The target was a lipocalin-like domain-containing protein from Comamonadaceae.

Target sequence: MTEIRLRLAIPLLAACLGAGAAAQGVPAACPAPADIVPQHLYGTWLAQVDGEAGPVTIRLGRHPELAGSVSGTLERKGPAGAERAQVAGDVDEGDFTLEESSDGQRIGATWIGRMTDASCGKEIKGTWTKASDTSSNAARSFTLRKQGGWQ

Starting nanobody, numbered sequentially along the chain: EVQLVESGGGLVKPGGSLRLSCAASGFISGIKEMAWFRQAPGKEREFVSAILRSGSTFYADSVKGRFTISRDNAKNSLYLQMNSLRAEDTAVYYCAAPGEGGNLRANFYWGQGTLVTVSS

Predicted complex (target, then binder):
Amino acid sequence: MTEIRLRLAIPLLAACLGAGAAAQGVPAACPAPADIVPQHLYGTWLAQVDGEAGPVTIRLGRHPELAGSVSGTLERKGPAGAERAQVAGDVDEGDFTLEESSDGQRIGATWIGRMTDASCGKEIKGTWTKASDTSSNAARSFTLRKQGGWQ
Amino acid sequence: EVQLVESGGGLVKPGGSLRLSCAASGFISGIKEMAWFRQAPGKEREFVSAILRSGSTFYADSVKGRFTISRDNAKNSLYLQMNSLRAEDTAVYYCAAPGEGGNLRANFYWGQGTLVTVSS
């Protein structure tokens, strides 16, 4: 994030020179869950999933064919090193869905959650469910938090 | 099994308008996103517009301000109002919805398409 070098951050919101400081547009407010759009999901997220050994890193960007969707990659530490998967999903009025596939063909797990009210679009909580696990405890709670960085 | 049927295509002059419709039937409960795509002769199919179940809309840059997508969830119908049509809008327009269990939203149910021709 290199935007700090030139921007005078504070005068844009209160200043009479709002026309001069930001030709592109105004900084985003803290969006409520209902105001979240796919672009708010772009970037790097860390997930803690109950019962998993380490954090899960998810990188989201634009879906190649559907503007209402996001896509990206997932990485977790496994017993034999890093494990990678592809992901795709959406957010709709704060409701989050993400599908995970290790081979890009079959959905191996699903993330279903909700953007938390006070997080300004930076925290999602819900349930991760592995498709191959048919036990009554196949679902695991997760908390997903956006890291800094992506526009 | 979802089935999609488009209608409303035709021949119009530049600057004219058309309204496309798409009727969805079959096991359509829970379709979160519906979309319009188009394919001009000799080109790959391209995204035009999408709408989520909540009514949130998305547009390709080439159609923003001219096209309006809408849906009627009770009728499982999708619409595209096309205004200020241009010659480059000439294409077969397809209604699409992502299928369940597909490869990361790359499996779509597709209609057969409806032809829009913009010509003097």

All structures and changes in binding described here were predicted, not measured.

Trial 1 made the substitution R105Y in the binder's CDR3, where the arginine had no stable contact with the target. The prediction for R105Y: essentially no change in binding. The tyrosine only grazed target H63 and Q86, which probably left it little to contribute. The starting design remained the parent, the design on which the next trial was built.

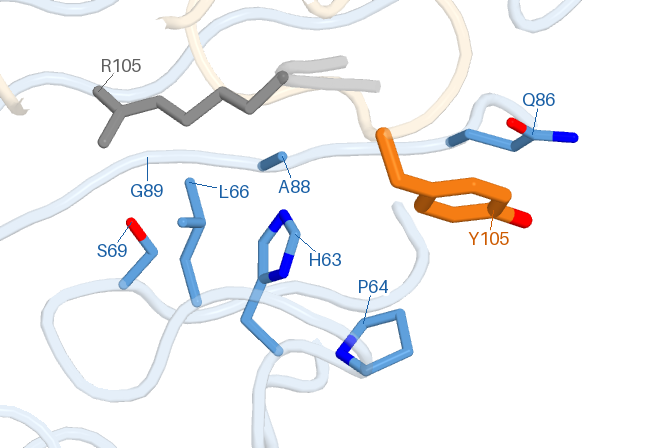
R105Y near target H63, L66 and Q86, with the old side chain in gray, the new one in orange and target residues in blue. Dashes in these pictures mark polar contacts in a single prediction; the text follows the consensus of the predictions, so the two can differ.

Trial 2 made E33G in CDR1. The glutamate lay against target L66 and G68 and formed hydrogen bonds to S69 and the backbone of G68. Following E33G, predicted binding was greatly reduced, and the binder could no longer be placed reliably on the target. Glycine has no side chain to supply those contacts, so an anchor on this target loop had probably been removed. E33 was kept.

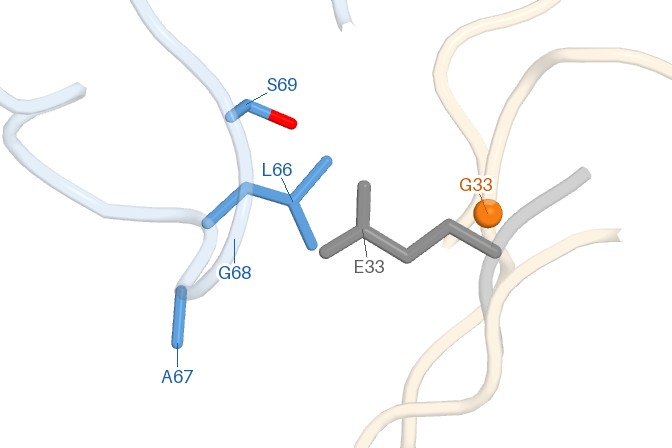
E33G beside target L66, A67, G68 and S69.

Trial 3 made N103R in CDR3, replacing an asparagine that had no lasting contact with the target. Predicted affinity went up. The arginine formed salt bridges with target D90 and E99 and rested against L66, G89 and D90, while backbone hydrogen bonds linked it to H63 and E99. A long, positively charged side chain seemed well matched to these two acidic residues on the target's strands. This variant became the parent.

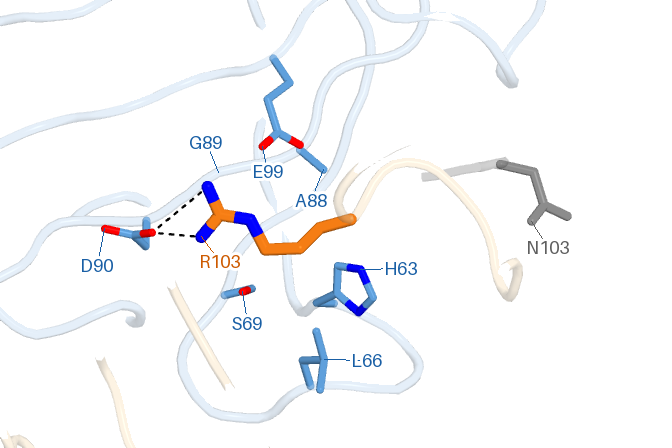
N103R among target H63, L66, D90 and E99, with the old binder laid onto the new pose.

Trial 4 made F58N in CDR2, where the phenylalanine ring covered target P38, A67 and G68. In the prediction, this variant performed far worse than the parent, and no dependable binding arrangement emerged. Proline and alanine offer a nonpolar surface, which a small, polar asparagine was probably unable to cover. F58 stayed.

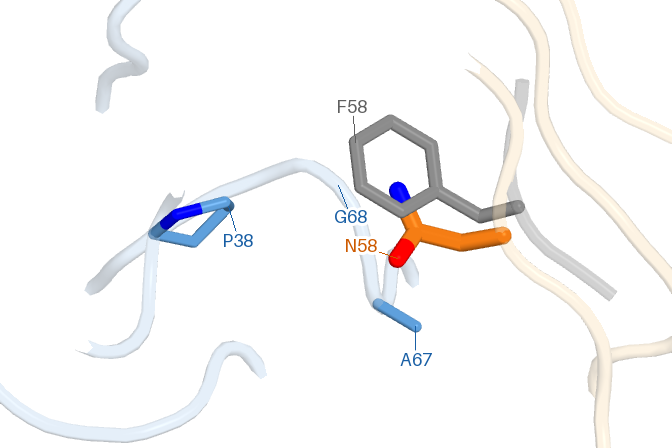
F58N beside target P38, A67 and G68.

Trial 5 made G101L in CDR3, at a glycine that only brushed target E99, Q105 and I107. The substitution was computed to be about neutral for binding. Leucine settled against target Q105 and R106, but these polar neighbors may have offered little reward for a hydrophobic side chain. The added contact was not an improvement, and the parent was unchanged.

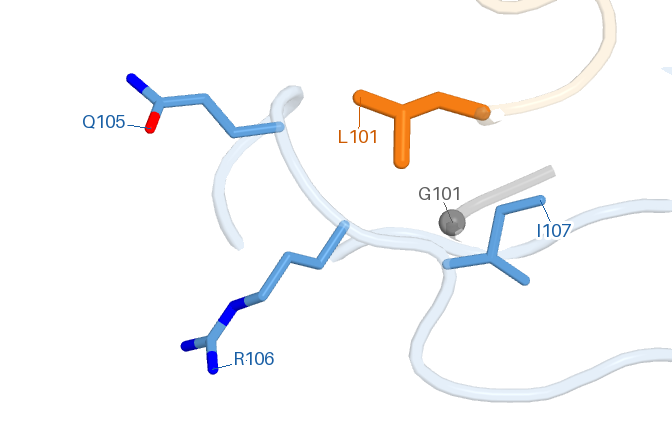
G101L beside target Q105, R106 and I107.

Trial 6 made R103S, replacing the arginine that paired with target D90 and E99 and lay against L66 and G89. For R103S, the predicted verdict was unfavorable. Serine kept the backbone hydrogen bond to target H63 and found a hydrogen bond to S69, but the salt bridges and packing disappeared, as did the contact of binder L52 with target G68. A short, neutral side chain apparently could not replace arginine's reach and charge, and R103 was retained.

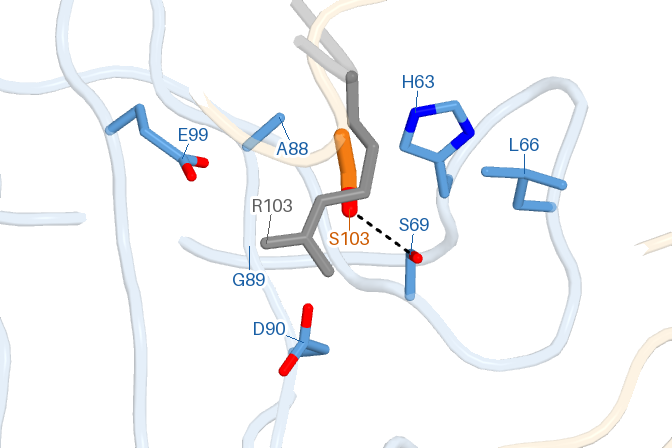
R103S among target H63, S69, D90 and E99.

Trial 7 combined F58V, R103A and F108A. In the parent, F58 covered target P38, A67 and G68, R103 paired with target D90 and E99, and F108 in CDR3 leaned on target E65 and L66. The predicted result: a much worse binder. The nanobody shifted on the target, with V58 touching only A67, A103 lying against target Q105, R106 and I107, and A108 holding no stable contact. Binder R105 picked up a salt bridge to target D90, but E33 lost its hydrogen bond to target S69. Shrinking three large side chains probably removed too much of the interface, although their separate costs could not be told apart. None was carried forward.

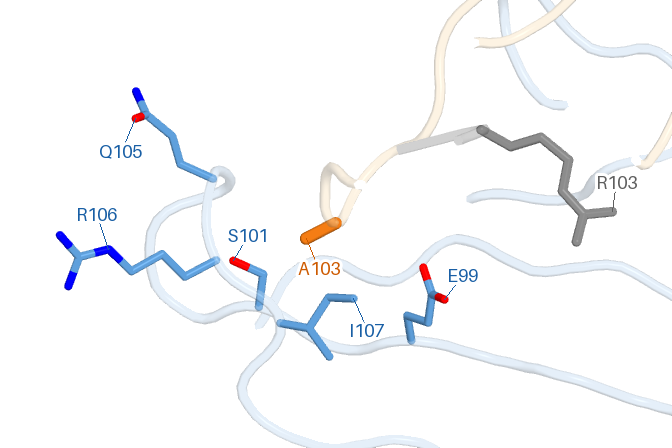
R103A near target E99, Q105, R106 and I107, with the old binder laid onto the new pose.

Trial 8 combined K32Y, E33Y and R103N. In CDR1, K32 formed a salt bridge with target D90 and E33 held the target loop from L66 to S69, while R103 engaged target D90 and E99. Following these substitutions, modelled binding was sharply reduced, and the complex had no reliable geometry. Losing three charged side chains with established partners was a plausible cause, though none could be singled out. The parent stood.

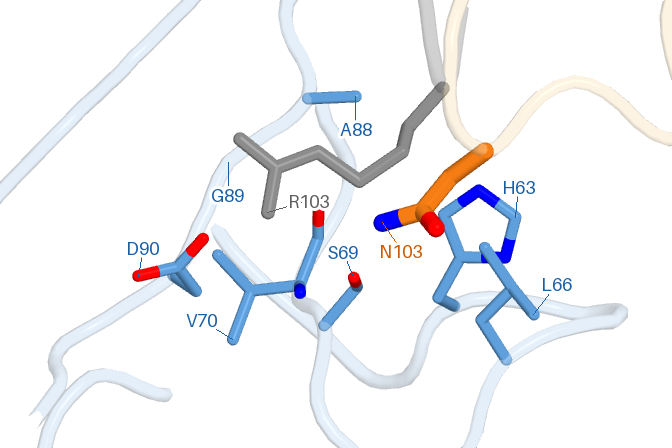
R103N near target H63, L66, S69 and D90, with the variant laid onto the earlier design's pose.

Trial 9 made F108L, at the CDR3 phenylalanine that leaned on target E65 and L66. Predicted affinity for the variant rose. Leucine touched the same two residues, and the new contacts appeared elsewhere: binder E33 bonded to the backbone of target A67, P98 met target L66, and R105 formed a salt bridge with target E65. A smaller side chain that was still hydrophobic may have let the binder sit more snugly around this loop. The new parent carried N103R and F108L.

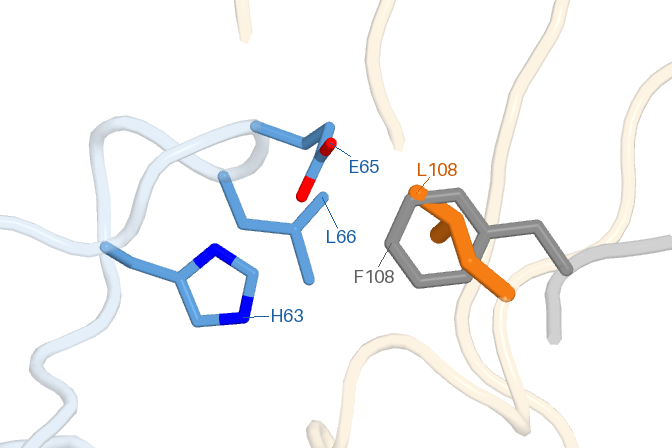
F108L beside target H63, E65 and L66.

Trial 10 made L52H in CDR2, where leucine rested against target G68 and D92. This variant was predicted to perform worse than the parent. Histidine stayed against target D92 and gained a hydrogen bond to D90, but it left G68, and binder S54 lost contact with target E93. The rigid ring may have fitted this spot less well, at a cost the new hydrogen bond did not repay. The substitution was dropped.

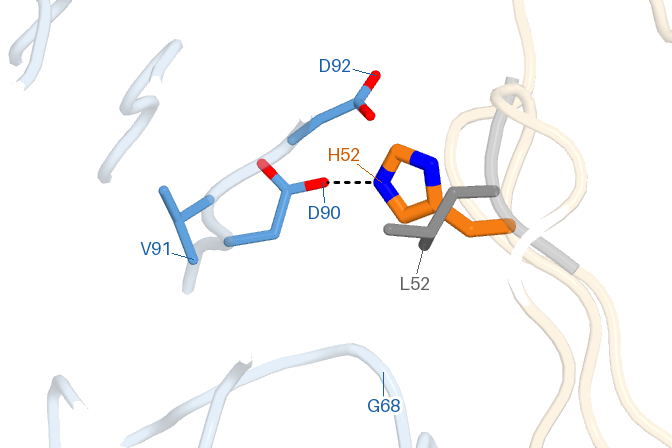
L52H among target G68, D90, V91 and D92.

Trial 11 combined E33S, L52F and S56T. E33 was by now hydrogen bonded to the target backbone at A67, G68 and S69, L52 lay against target G68 and D92, and S56 in CDR2 just reached D92. The computed verdict was that the set strongly destabilized binding. S33 only grazed target L66 and D90, F52 kept the leucine's contacts, and T56 had no stable partner. Binder F37 and F58 also lost touch with target E65 and P38, respectively. Given trial 2, the missing glutamate was the likeliest cause, though this variant did not isolate it. All three were discarded.

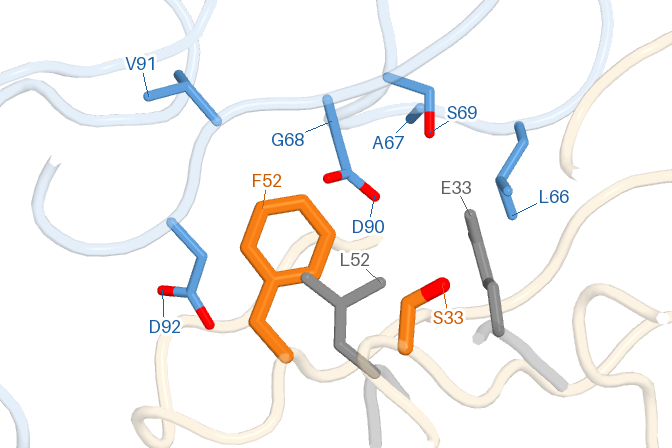
E33S and L52F near target L66 to S69 and D90 to D92.

Trial 12 made P98A in CDR3, where proline sat against target L66. For P98A, the predicted effect on binding was roughly neutral. Alanine scarcely reached L66, and the salt bridge from binder R105 to target E65 was lost, while binder S56 and R103 gained hydrogen bonds to target D92 and S69, respectively. Either the lost contacts mattered little or the gains offset them. The parent kept its proline.

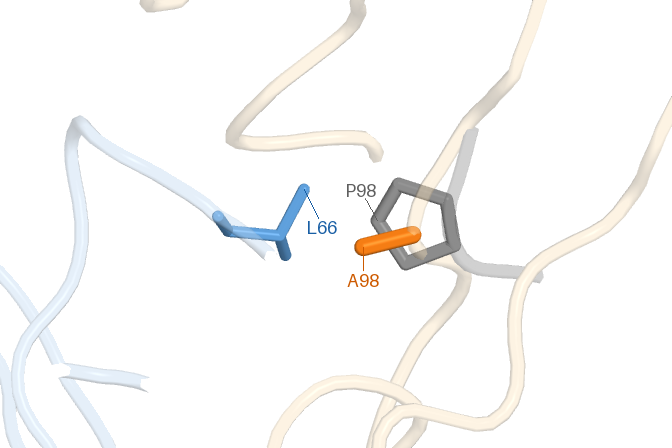
P98A beside target L66, with the old binder laid onto the new pose.

Trial 13 made R103Y, exchanging the arginine that lay against target L66 and G89 and formed salt bridges with D90 and E99. The prediction for R103Y: a far worse binder. Tyrosine still made extensive contact, lying against target A88, G89, D90 and E99 and hydrogen bonding to D90, but it could form no salt bridge. Together with R103S, this suggested that the site rewarded positive charge more than bulk or hydrogen bonding alone. Arginine stayed.

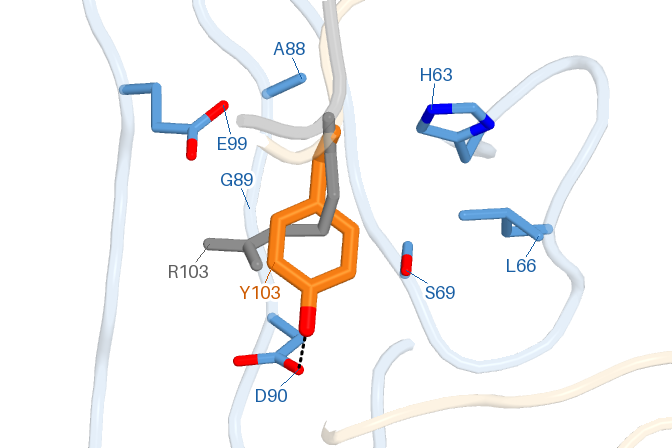
R103Y among target A88, G89, D90 and E99.

Trial 14 made A106N in CDR3, where alanine touched target Q105. Following A106N, expected binding was essentially unaltered. The asparagine lay against target E65 instead, binder L104 gained contact with target Q86 and V87, and binder R105 lost its salt bridge to E65. As in trial 12, that bridge seemed dispensable. The substitution was not adopted.

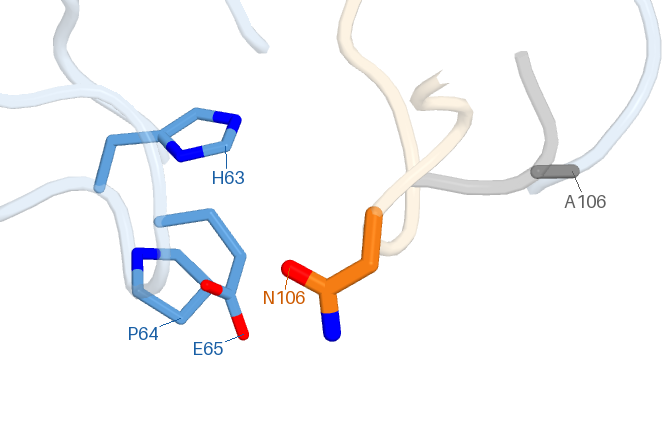
A106N near target H63, P64 and E65, with the old binder laid onto the new pose.

Trial 15 combined F58Y with two reversions, R103N and L108F. The parent's F58 covered target P38, A67 and G68, its R103 paired with target D90 and E99, and its L108 touched target E65 and L66. Predicted affinity fell steeply. The binder moved, and Y58 retained only target A67, while F108 kept the leucine's partners. N103 made hydrogen bonds to target residues including S69 and D90, but no salt bridges. Undoing two earlier gains probably explained much of the fall, so the effect of F58Y itself remained unknown. The parent was kept.

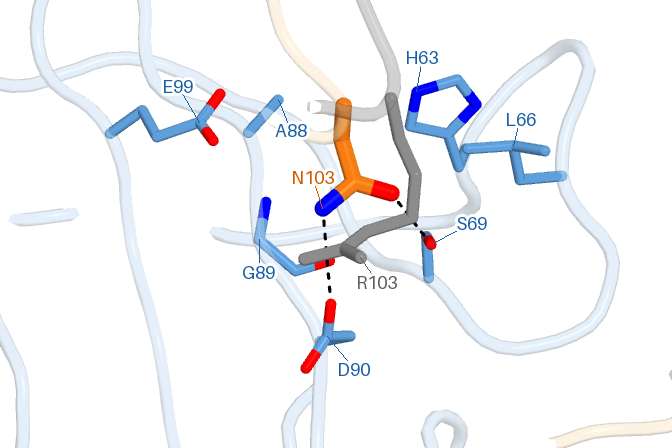
R103N among target H63, S69, D90 and E99, with the old binder laid onto the new pose.

Trial 16 combined I28T in CDR1 with L52Q and S56R in CDR2. I28 had no stable target contact, L52 rested against target G68 and D92, and S56 lightly touched D92. In the prediction, this variant performed better than the parent. Q52 preserved the leucine's packing and added hydrogen bonds to the target backbone at G68 and V91. R56 reached the backbone of target A34 with a hydrogen bond and lay against V37, while T28 still had no partner. Elsewhere, binder L104 gained contact with target V87 and A88, and R105 lost its salt bridge to target E65. The flexible, polar CDR2 side chains offered a plausible explanation, but no substitution was tested alone. All three were carried forward.

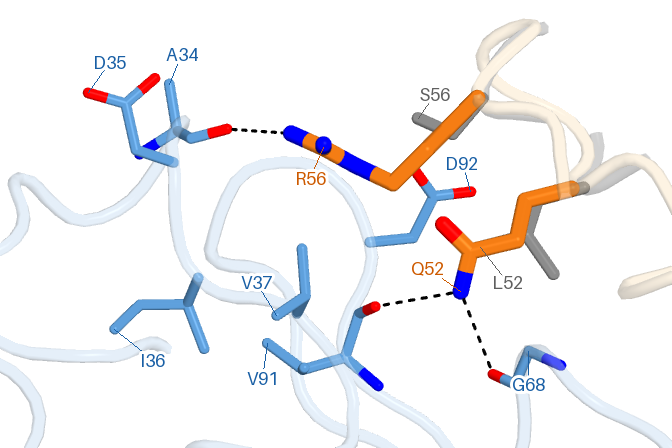
L52Q and S56R near target A34, V37, G68, V91 and D92.

This variant, carrying I28T, L52Q, S56R, N103R and F108L, was the best overall. It was predicted to bind far better than the starting nanobody, and its interface was modelled with confidence.

Final sequence: EVQLVESGGGLVKPGGSLRLSCAASGFTSGIKEMAWFRQAPGKEREFVSAIQRSGRTFYADSVKGRFTISRDNAKNSLYLQMNSLRAEDTAVYYCAAPGEGGRLRANLYWGQGTLVTVSS

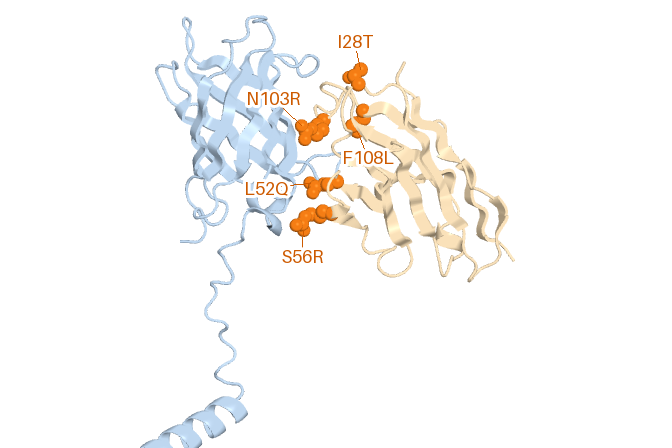
The whole final complex, with the target in pale blue, the binder in pale orange and the side chains that differ from the start as orange spheres.

Taken together, the predictions favored a binder that held the target loop from E65 to S69 while supplying positive charge to target D90 and E99. Three binder positions appeared to carry the interface: glutamate at 33 to hydrogen bond with the loop, phenylalanine at 58 to cover target P38, A67 and G68, and arginine at 103 to pair with both acids. At binder position 108, leucine was preferred to phenylalanine against target E65 and L66. Glutamine at 52 and arginine at 56, both bonding to the target backbone, were favored as part of a set with I28T.

The predictions argued against removing the side chain at binder position 33, placing a small polar residue at 58, using histidine at 52, or putting a neutral residue at 103, whether small or large. The single substitutions tried at binder positions 98, 101, 105 and 106 made little difference. New contacts alone did not ensure better predicted binding, and every improved design left the contacts of E33 and F58 in place.